The target is the chemotaxis protein CheW from Thermodesulfobacteriota.

Target sequence: MSTASVLVVEVGGERFGLPSDRVNTVVGYEEPVPIPGRPKPFLGALNHHGELLPVVHLASVLGLKPRVDPLRSVVAVVDWEDGILGLLVERAQGLVTPLARARVAQVLGRWDGPFLDRTLEVEGARIHVLDLDALLRDLAERVR

Starting minibinder sequence: QRLPRRERRSFWRRLFGWIDDNLRVFKEIVERLLDDADNLRDLYERFQEYAKANDNPFAGMTFEQFKFWVEILERFYGVPLRLQ

Computed backbone of the complex, before any changes:
Amino acid sequence: MSTASVLVVEVGGERFGLPSDRVNTVVGYEEPVPIPGRPKPFLGALNHHGELLPVVHLASVLGLKPRVDPLRSVVAVVDWEDGILGLLVERAQGLVTPLARARVAQVLGRWDGPFLDRTLEVEGARIHVLDLDALLRDLAERVR
Amino acid sequence: QRLPRRERRSFWRRLFGWIDDNLRVFKEIVERLLDDADNLRDLYERFQEYAKANDNPFAGMTFEQFKFWVEILERFYGVPLRLQ
Repeated sequence: MSTASVLVVEVGGERFGLPSDRVNTVVGYEEPVPIPGRPKPFLGALNHHGELLPVVHLASVLGLKPRVDPLRSVVAVVDWEDGILGLLVERAQGLVTPLARARVAQVLGRWDGPFLDRTLEVEGARIHVLDLDALLRDLAERVR
Repeated sequence: QRLPRRERRSFWRRLFGWIDDNLRVFKEIVERLLDDADNLRDLYERFQEYAKANDNPFAGMTFEQFKFWVEILERFYGVPLRLQ
């Protein structure tokens, strides 16, 4: 019944999938306002339509090298309980709706790190779909 | 939403406790200076003098960054700053 589309993003030279039903919106990169004393994965905060939007660099959370391209980078806004969180990614590439029988590709080589839900192979490209609940839970536990 | 207002702020503290701690320090400084300020720009100038004199990590904040955090104080702490 549920056909989960994924937002394909590029982070640290790898392609990741964010479940599209978990992404509120995607906004162009703005430099986050610094928060004195913030933990390393957080870049700062933005004001998103009157709500505080803390921004993390997704690469840092995944143990990849963080990069920002001011012309291409975007922030994927995800809902979490009563608040929102911005996931900064290097590029958004588009939505992909996997076929019902899409192959689950073997996770080999470059990245097999945390929060992996599954890996899809689409037209010879690998997309690592993230378990956002696990990621968000980990962030909450790391921020003391 | 079913959560009480206090629990929503507590949720924020659990998730981003370091943001809440730093925002508390910022709030204390702003509240100390609020009664003497005529407007937001004046509050900012007084804030910068205080923060610099006390080696506060908020020193050096631009006016636009200051406005950003003042708006957050109103929304997250429910503080009616009442400056124009």

All structures and binding effects described here are computed predictions, not measurements.

Q: True or false: with the binder replacements Phe16→Ile + Gln65→Ile + Phe68→Tyr, predicted binding is weaker than for the starting design.

A: True, and the starting design stays. In it, loop residue Phe16 touches the target's Pro54. On binder helix 4, Gln65 meets the target's Val33, while Phe68 lies against the target's Val33, Ala45, Leu46, Asn47 and Leu52. A tyrosine hydroxyl may fit poorly in that largely nonpolar patch, but the candidate cannot be placed reliably, so the cause is uncertain.

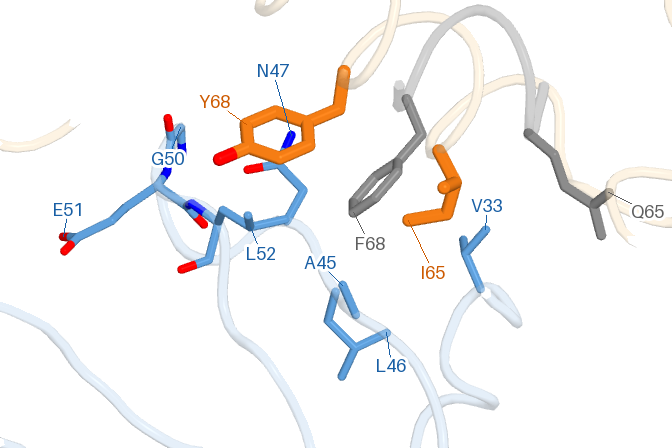
Phe68→Tyr and Gln65→Ile near the target's Val33, Ala45 and Leu52, with old side chains gray, new ones orange and target residues blue. Dashes in these pictures mark polar contacts in a single prediction; some don't hold up in repeat predictions, and the text doesn't count them.

Q: Is predicted binding lost with Phe58→Tyr + Gln65→Tyr?

A: No, it is roughly preserved, and the starting design is kept. Loop position 58 touches the target's Pro36 with either ring. Tyr65 reaches beyond the target's Val33 to Pro34 and Pro36, and hydrogen-bonds to the Pro34 backbone. However, the binder shifts, and its Trp18 loses the target's Ile35 and Arg38. Gains and losses may cancel.

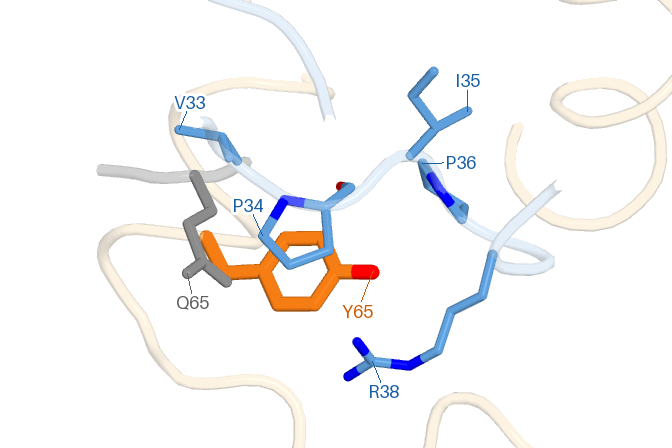
Gln65→Tyr with the target's Val33, Pro34 and Pro36.

Q: Should I expect Phe68→His + Arg75→Met to boost binding?

A: No, expect a decline, so neither is kept. Histidine puts a smaller, more polar ring where Phe68 covered a hydrophobic surface. Methionine cannot make the side-chain hydrogen bond that Arg75, also on helix 4, gave to the backbone of the target's Gly50. Either could matter, and no dependable model of the complex emerges to separate them.

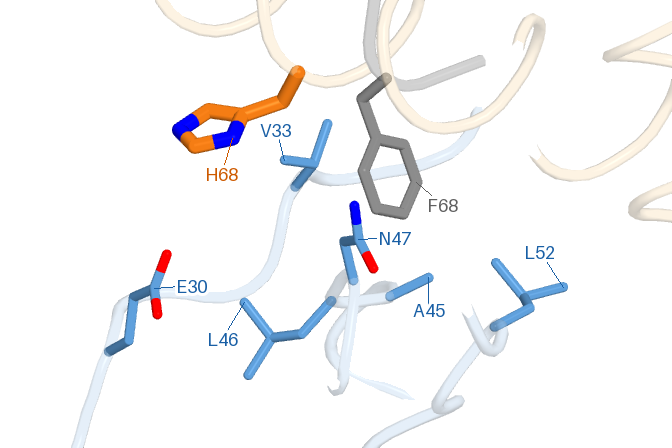
Phe68→His among the target's Val33, Ala45, Leu46, Asn47 and Leu52.

Q: Say whether Leu15→Ile + Gln65→Tyr + Phe68→Met hurts or helps predicted binding.

A: It hurts, and the candidate, whose position on the target is uncertain, is dropped. Tyr65 was tolerated earlier, which points toward the other replacements. Isoleucine changes the shape of the helix 1 residue resting on the target's Trp80, and methionine trades the flat Phe68 ring for a flexible chain.

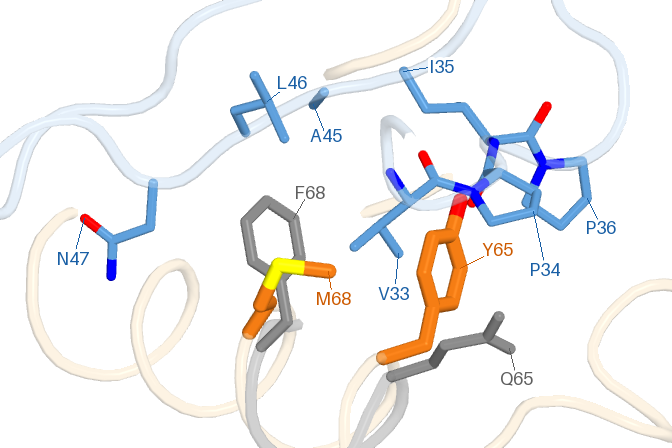
Phe68→Met and Gln65→Tyr, laid onto the earlier design's pose, near the target's Val33, Pro34 and Ala45.

Q: True or false: the Phe16→Tyr + Ile19→Phe + Arg75→Ser candidate is modelled to bind less tightly than the best design so far.

A: False; binding is about equal, and the starting design remains. On helix 2, the larger Phe19 keeps the target's Ile35 and adds Leu52 and Pro54. Tyr16 leaves that proline and only grazes the target's Leu52, while the short Ser75 loses the hydrogen bond to the target's Gly50. The extra hydrophobic contact may offset those losses.

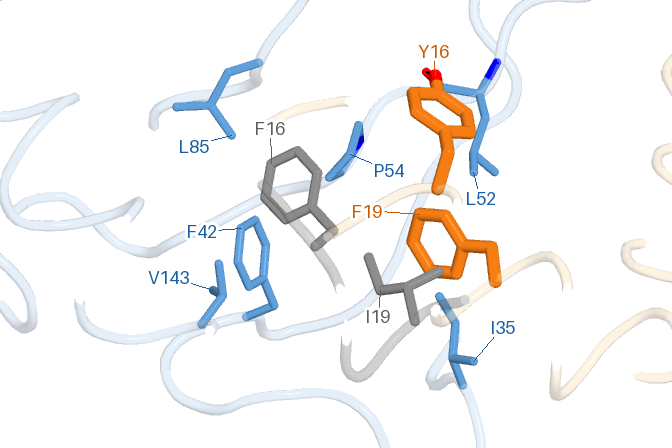
Ile19→Phe and Phe16→Tyr with the target's Ile35, Leu52 and Pro54.

Q: Is binding expected to be lost with Phe16→Leu + Trp69→Leu?

A: Yes, it declines, and both are discarded. Trp69 on helix 4 lay against the target's Val33 and Ile35 and hydrogen-bonded to the backbone of its Pro34. Leucine offers neither the broad ring nor its NH donor. That is a plausible cause, but position 16 also loses a ring, and the new binding geometry is unresolved.

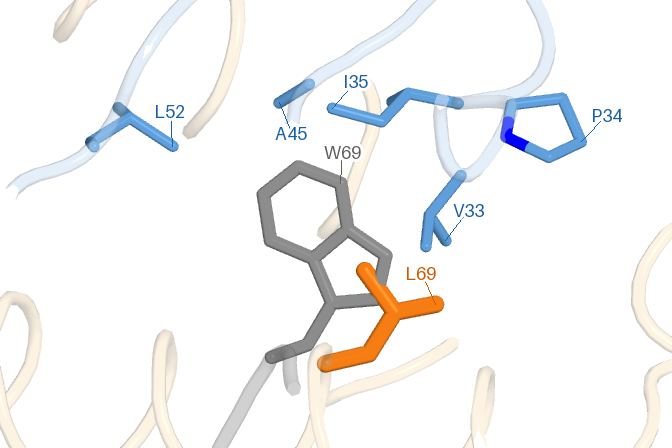
Trp69→Leu beside the target's Val33, Pro34 and Ile35.

Q: Should I expect Trp18→Tyr + Asn22→Ser to boost binding?

A: No, expect little change, and the starting design stands. Both sit on helix 2. Tyr18 retains the target's Arg38 and Phe42, gives up Ile35, Pro39 and Val143, and gains a hydrogen bond to the Lys40 backbone. Ser22 preserves asparagine's bond to the backbone of the target's Pro36. The new bond and wider contact by the binder's Trp69 may make up for the smaller ring.

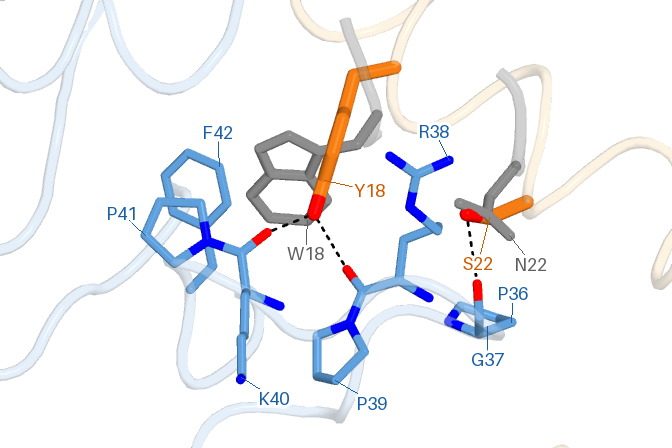
Trp18→Tyr and Asn22→Ser along the target's Pro36, Arg38, Lys40 and Phe42.

Q: Say whether Leu3→Phe + Leu15→Gln + Gln65→Glu hurts or helps binding in the model.

A: It helps, and this becomes the best design so far. Gln15 still rests on the target's Trp80, and its amide adds a hydrogen bond to the target's Glu81, which leucine could not make. Glu65 touches the target's Pro34 as well as Val33, while Phe3, in a loop, makes no lasting contact. The binder also shifts, bringing its Phe16 against the target's Leu139, Ala140 and Val143. This hydrophobic contact may matter as much as the new bond.

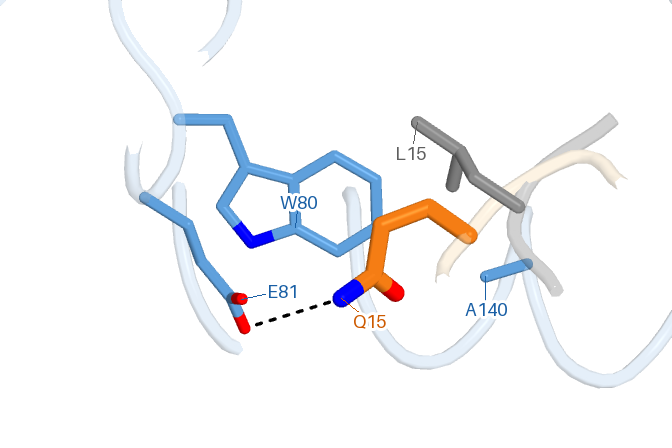
Leu15→Gln with the target's Trp80, Glu81 and Ala140.

Q: True or false: Leu23→His + Phe58→Tyr + Phe76→Lys gives weaker predicted binding than the best design so far.

A: True, much weaker, with no trustworthy placement, so all are dropped. Leu23 on helix 2 only brushed the target's Pro36 and Leu52, and Phe76 on helix 4 lay against the target's Gly50 and Glu51. Lysine might seem a natural partner for that glutamate, but it removes a flat nonpolar surface. Since Tyr58 was tolerated before, the loss of hydrophobic side chains at 23 and 76 is the likelier explanation.

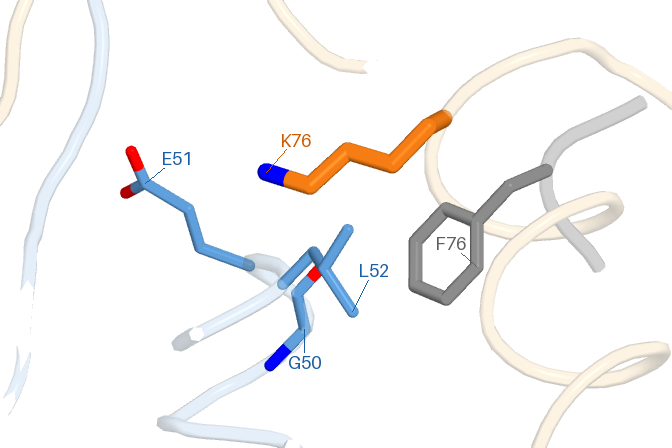
Phe76→Lys near the target's Gly50, Glu51 and Leu52.

Q: Is modelled binding lost with Glu65→Gly + Phe68→Leu?

A: Yes, it falls sharply, and neither is kept. Glycine removes the side chain that touched the target's Val33 and Pro34, and it tends to destabilize helices. Leucine is hydrophobic but offers less surface than Phe68 did to the target's Val33 and Leu52. Both plausibly weaken helix 4's hold, though the complex is too uncertain to confirm it.

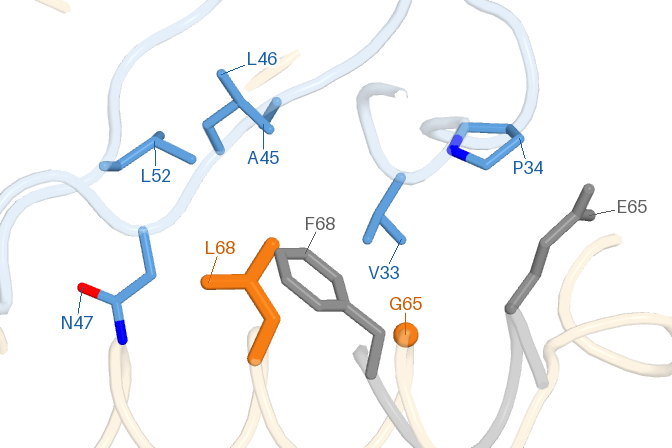
Phe68→Leu and Glu65→Gly near the target's Val33, Pro34 and Leu52.

Q: Should I expect Arg14→Lys + Phe26→Met + Phe58→Trp to boost binding?

A: Yes, a large boost is predicted, making this the best design so far. Lys14 on helix 1 keeps the salt bridge to the target's Asp82 but loses a backbone hydrogen bond with its Arg144. Position 26 on helix 2 has no stable target contact before or after. Trp58 sets a broader ring against the target's Pro36, a pairing that generally suits proline. Elsewhere, the binder's Phe11 gains the target's Ile84 and its Arg75 bonds to the target's Gly50 backbone, while its Met61 and Trp69 lose Pro36. These mixed changes do not readily explain so large a gain.

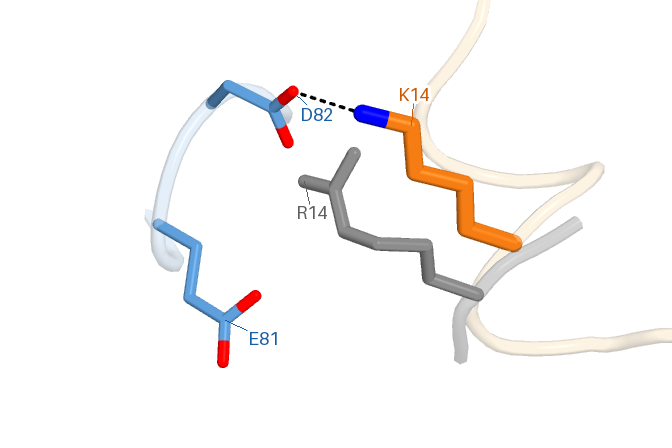
Arg14→Lys beside the target's Glu81 and Asp82.

Q: Say whether Arg8→Gln + Phe16→Tyr + Phe68→Ser hurts or helps predicted binding.

A: It hurts badly, leaving no credible bound structure, and is set aside. Neutral glutamine cannot keep the salt bridge from loop residue Arg8 to the target's Asp79, and serine strips away the Phe68 ring. Tyr16 was tolerated earlier, but Phe16 now sits among the target's Phe42, Trp80, Leu85, Leu139, Ala140 and Val143, where a hydroxyl may be less welcome. Any of these could contribute.

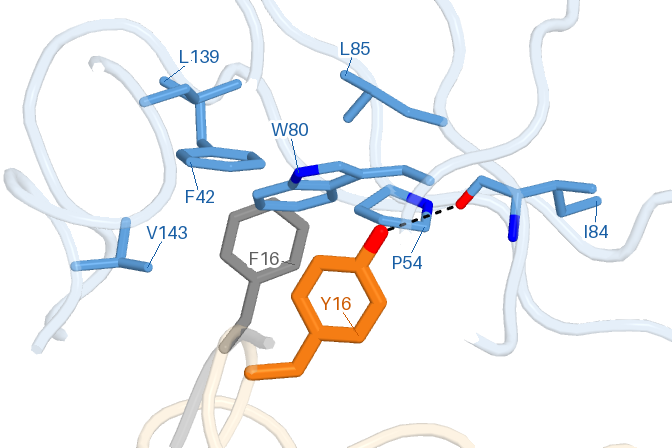
Phe16→Tyr among the target's Phe42, Trp80, Leu85, Leu139 and Val143.

Q: True or false: the Glu65→Arg + Leu81→Val candidate is predicted to bind less tightly than the best design so far.

A: False; it binds more tightly in the model, and both replacements carry forward. Arg65 keeps the target's Val33 and Pro34 and adds a salt bridge to its Glu31, which glutamate would tend to repel. The binder's loop position 81 stays out of steady contact, so the charge reversal is the likelier cause. The gain comes even though the binder's Lys14 loses its bridge to the target's Asp82.

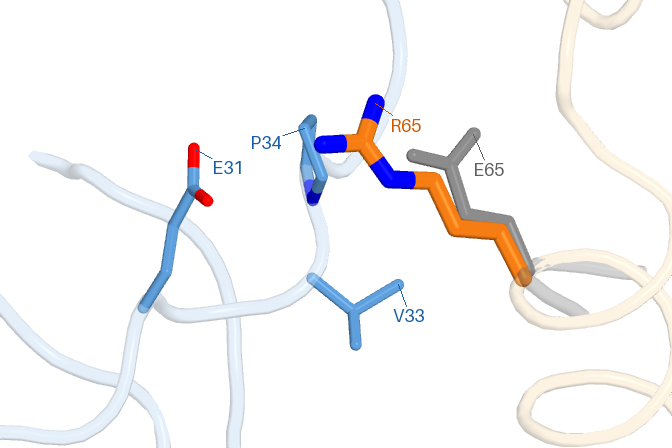
Glu65→Arg with the target's Glu31, Val33 and Pro34.

Q: Is predicted binding lost with Phe16→Leu + Ile19→Leu + Leu33→Asn?

A: Yes, it declines, so the best design so far is unchanged. Leu16 keeps the target's Phe42 and Trp80 and picks up Pro54, but no longer reaches Leu85, Ala140 or Val143. Leu19 holds the target's Ile35 and loses Pro54. The binder's position 33, on helix 2, makes no persistent contact either way. The smaller side chain at 16 probably fills its hydrophobic pocket less well.

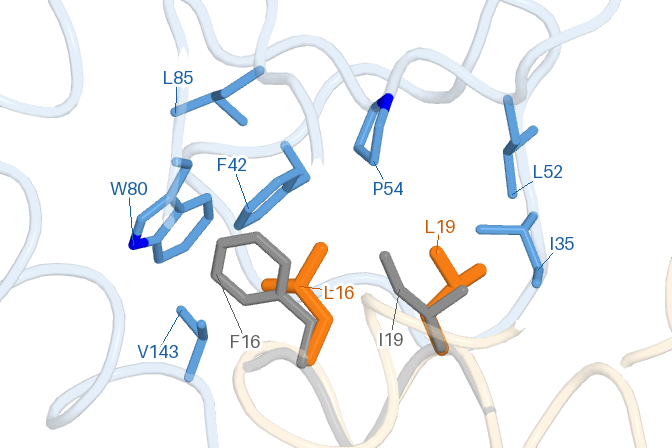
Phe16→Leu and Ile19→Leu near the target's Ile35, Phe42, Pro54 and Trp80.

Q: Should I expect Arg2→His + Phe68→Trp + Ile72→Trp to boost binding?

A: No, expect a steep decline; none is kept. Loop position 2 has no steady contact in either form. The binder shifts, and Trp68 holds none of phenylalanine's contacts. Trp72, also on helix 4, leaves the target's Leu52 for Val33, Leu46 and Asn47, taking over part of the old Phe68 site. Two tryptophans a turn apart seem too bulky for this surface.

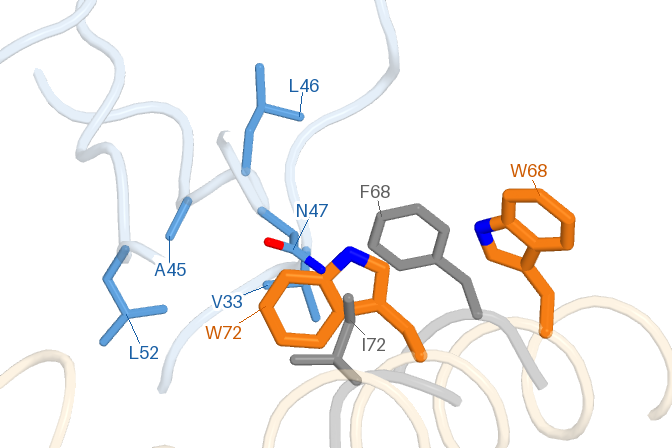
Phe68→Trp and Ile72→Trp, with the old binder laid onto the new pose, near the target's Val33, Leu46, Asn47 and Leu52.

Q: Say whether Gln15→Tyr + Trp18→Phe + Trp58→Lys hurts or helps computed binding.

A: It hurts greatly, and the candidate is dropped. Tyrosine adds bulk where Gln15 met the target's Trp80 and Glu81. Phenylalanine shrinks the Trp18 ring that spanned the target's Ile35, Arg38, Pro39, Phe42, Val143 and Arg144. Lysine puts a charge in place of the ring on the target's Pro36. A smaller ring at 18 was tolerated earlier, so the others may matter more, but without a settled structure this is tentative.

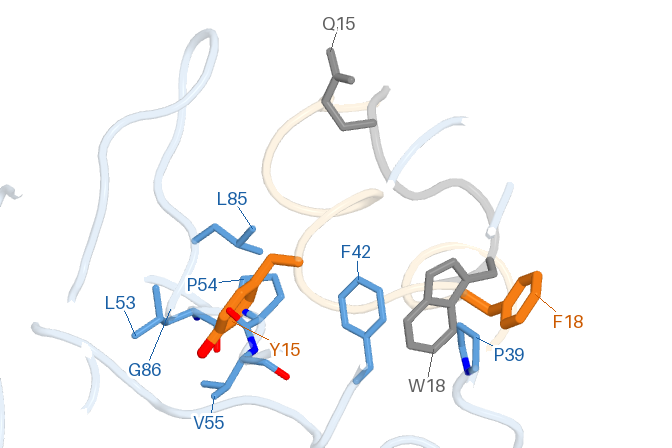
Gln15→Tyr and Trp18→Phe, laid onto the earlier design's pose, near the target's Pro39, Phe42, Pro54 and Leu85.

The best design overall carries Leu3→Phe + Arg14→Lys + Leu15→Gln + Phe26→Met + Phe58→Trp + Gln65→Arg + Leu81→Val. It is predicted to bind far better than the starting design, with a confidently modelled interface.

Final sequence: QRFPRRERRSFWRKQFGWIDDNLRVMKEIVERLLDDADNLRDLYERFQEYAKANDNPWAGMTFERFKFWVEILERFYGVPVRLQ

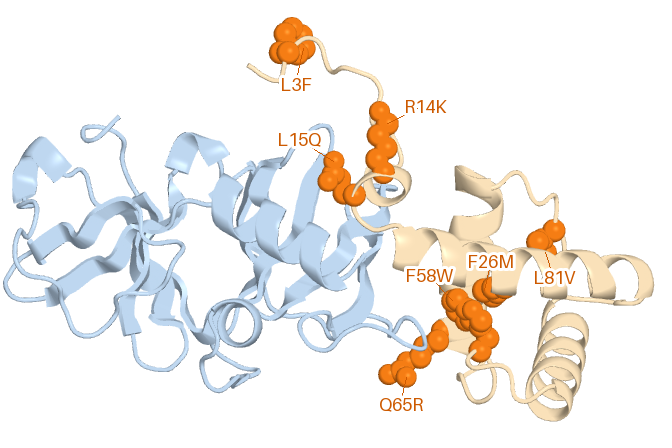
The whole final complex, with the target pale blue, the binder pale orange and side chains that differ from the start as orange spheres.

The predictions favor a binder that covers this target's hydrophobic patches with well-fitted aromatic rings. Phe68 belongs against the target's Val33, Ala45, Leu46, Asn47 and Leu52, supported by the binder's Trp69 and Ile72. Every candidate that replaced it fared worse, although each carried other replacements too. Phe16 suits the pocket formed by the target's Phe42, Trp80, Leu85, Ala140 and Val143. A large ring at binder position 18 covers the target's Arg38 and Phe42, another at 58 covers its Pro36, and a hydrophobic residue at 19 meets its Ile35. The binder's Phe11 and Trp12 extend the contact to the target's Trp80 and Leu52.

Polar side chains are favored near the target's acidic loop residues: arginine at binder position 65 for Glu31, and glutamine at 15 beside Trp80 and Glu81. The predictions argue against shrinking the rings at 16, 68 or 69, crowding 68 and 72 with tryptophans, or trading the aromatics at 58 and 76 for lysine, though each warning rests on replacements made in combination.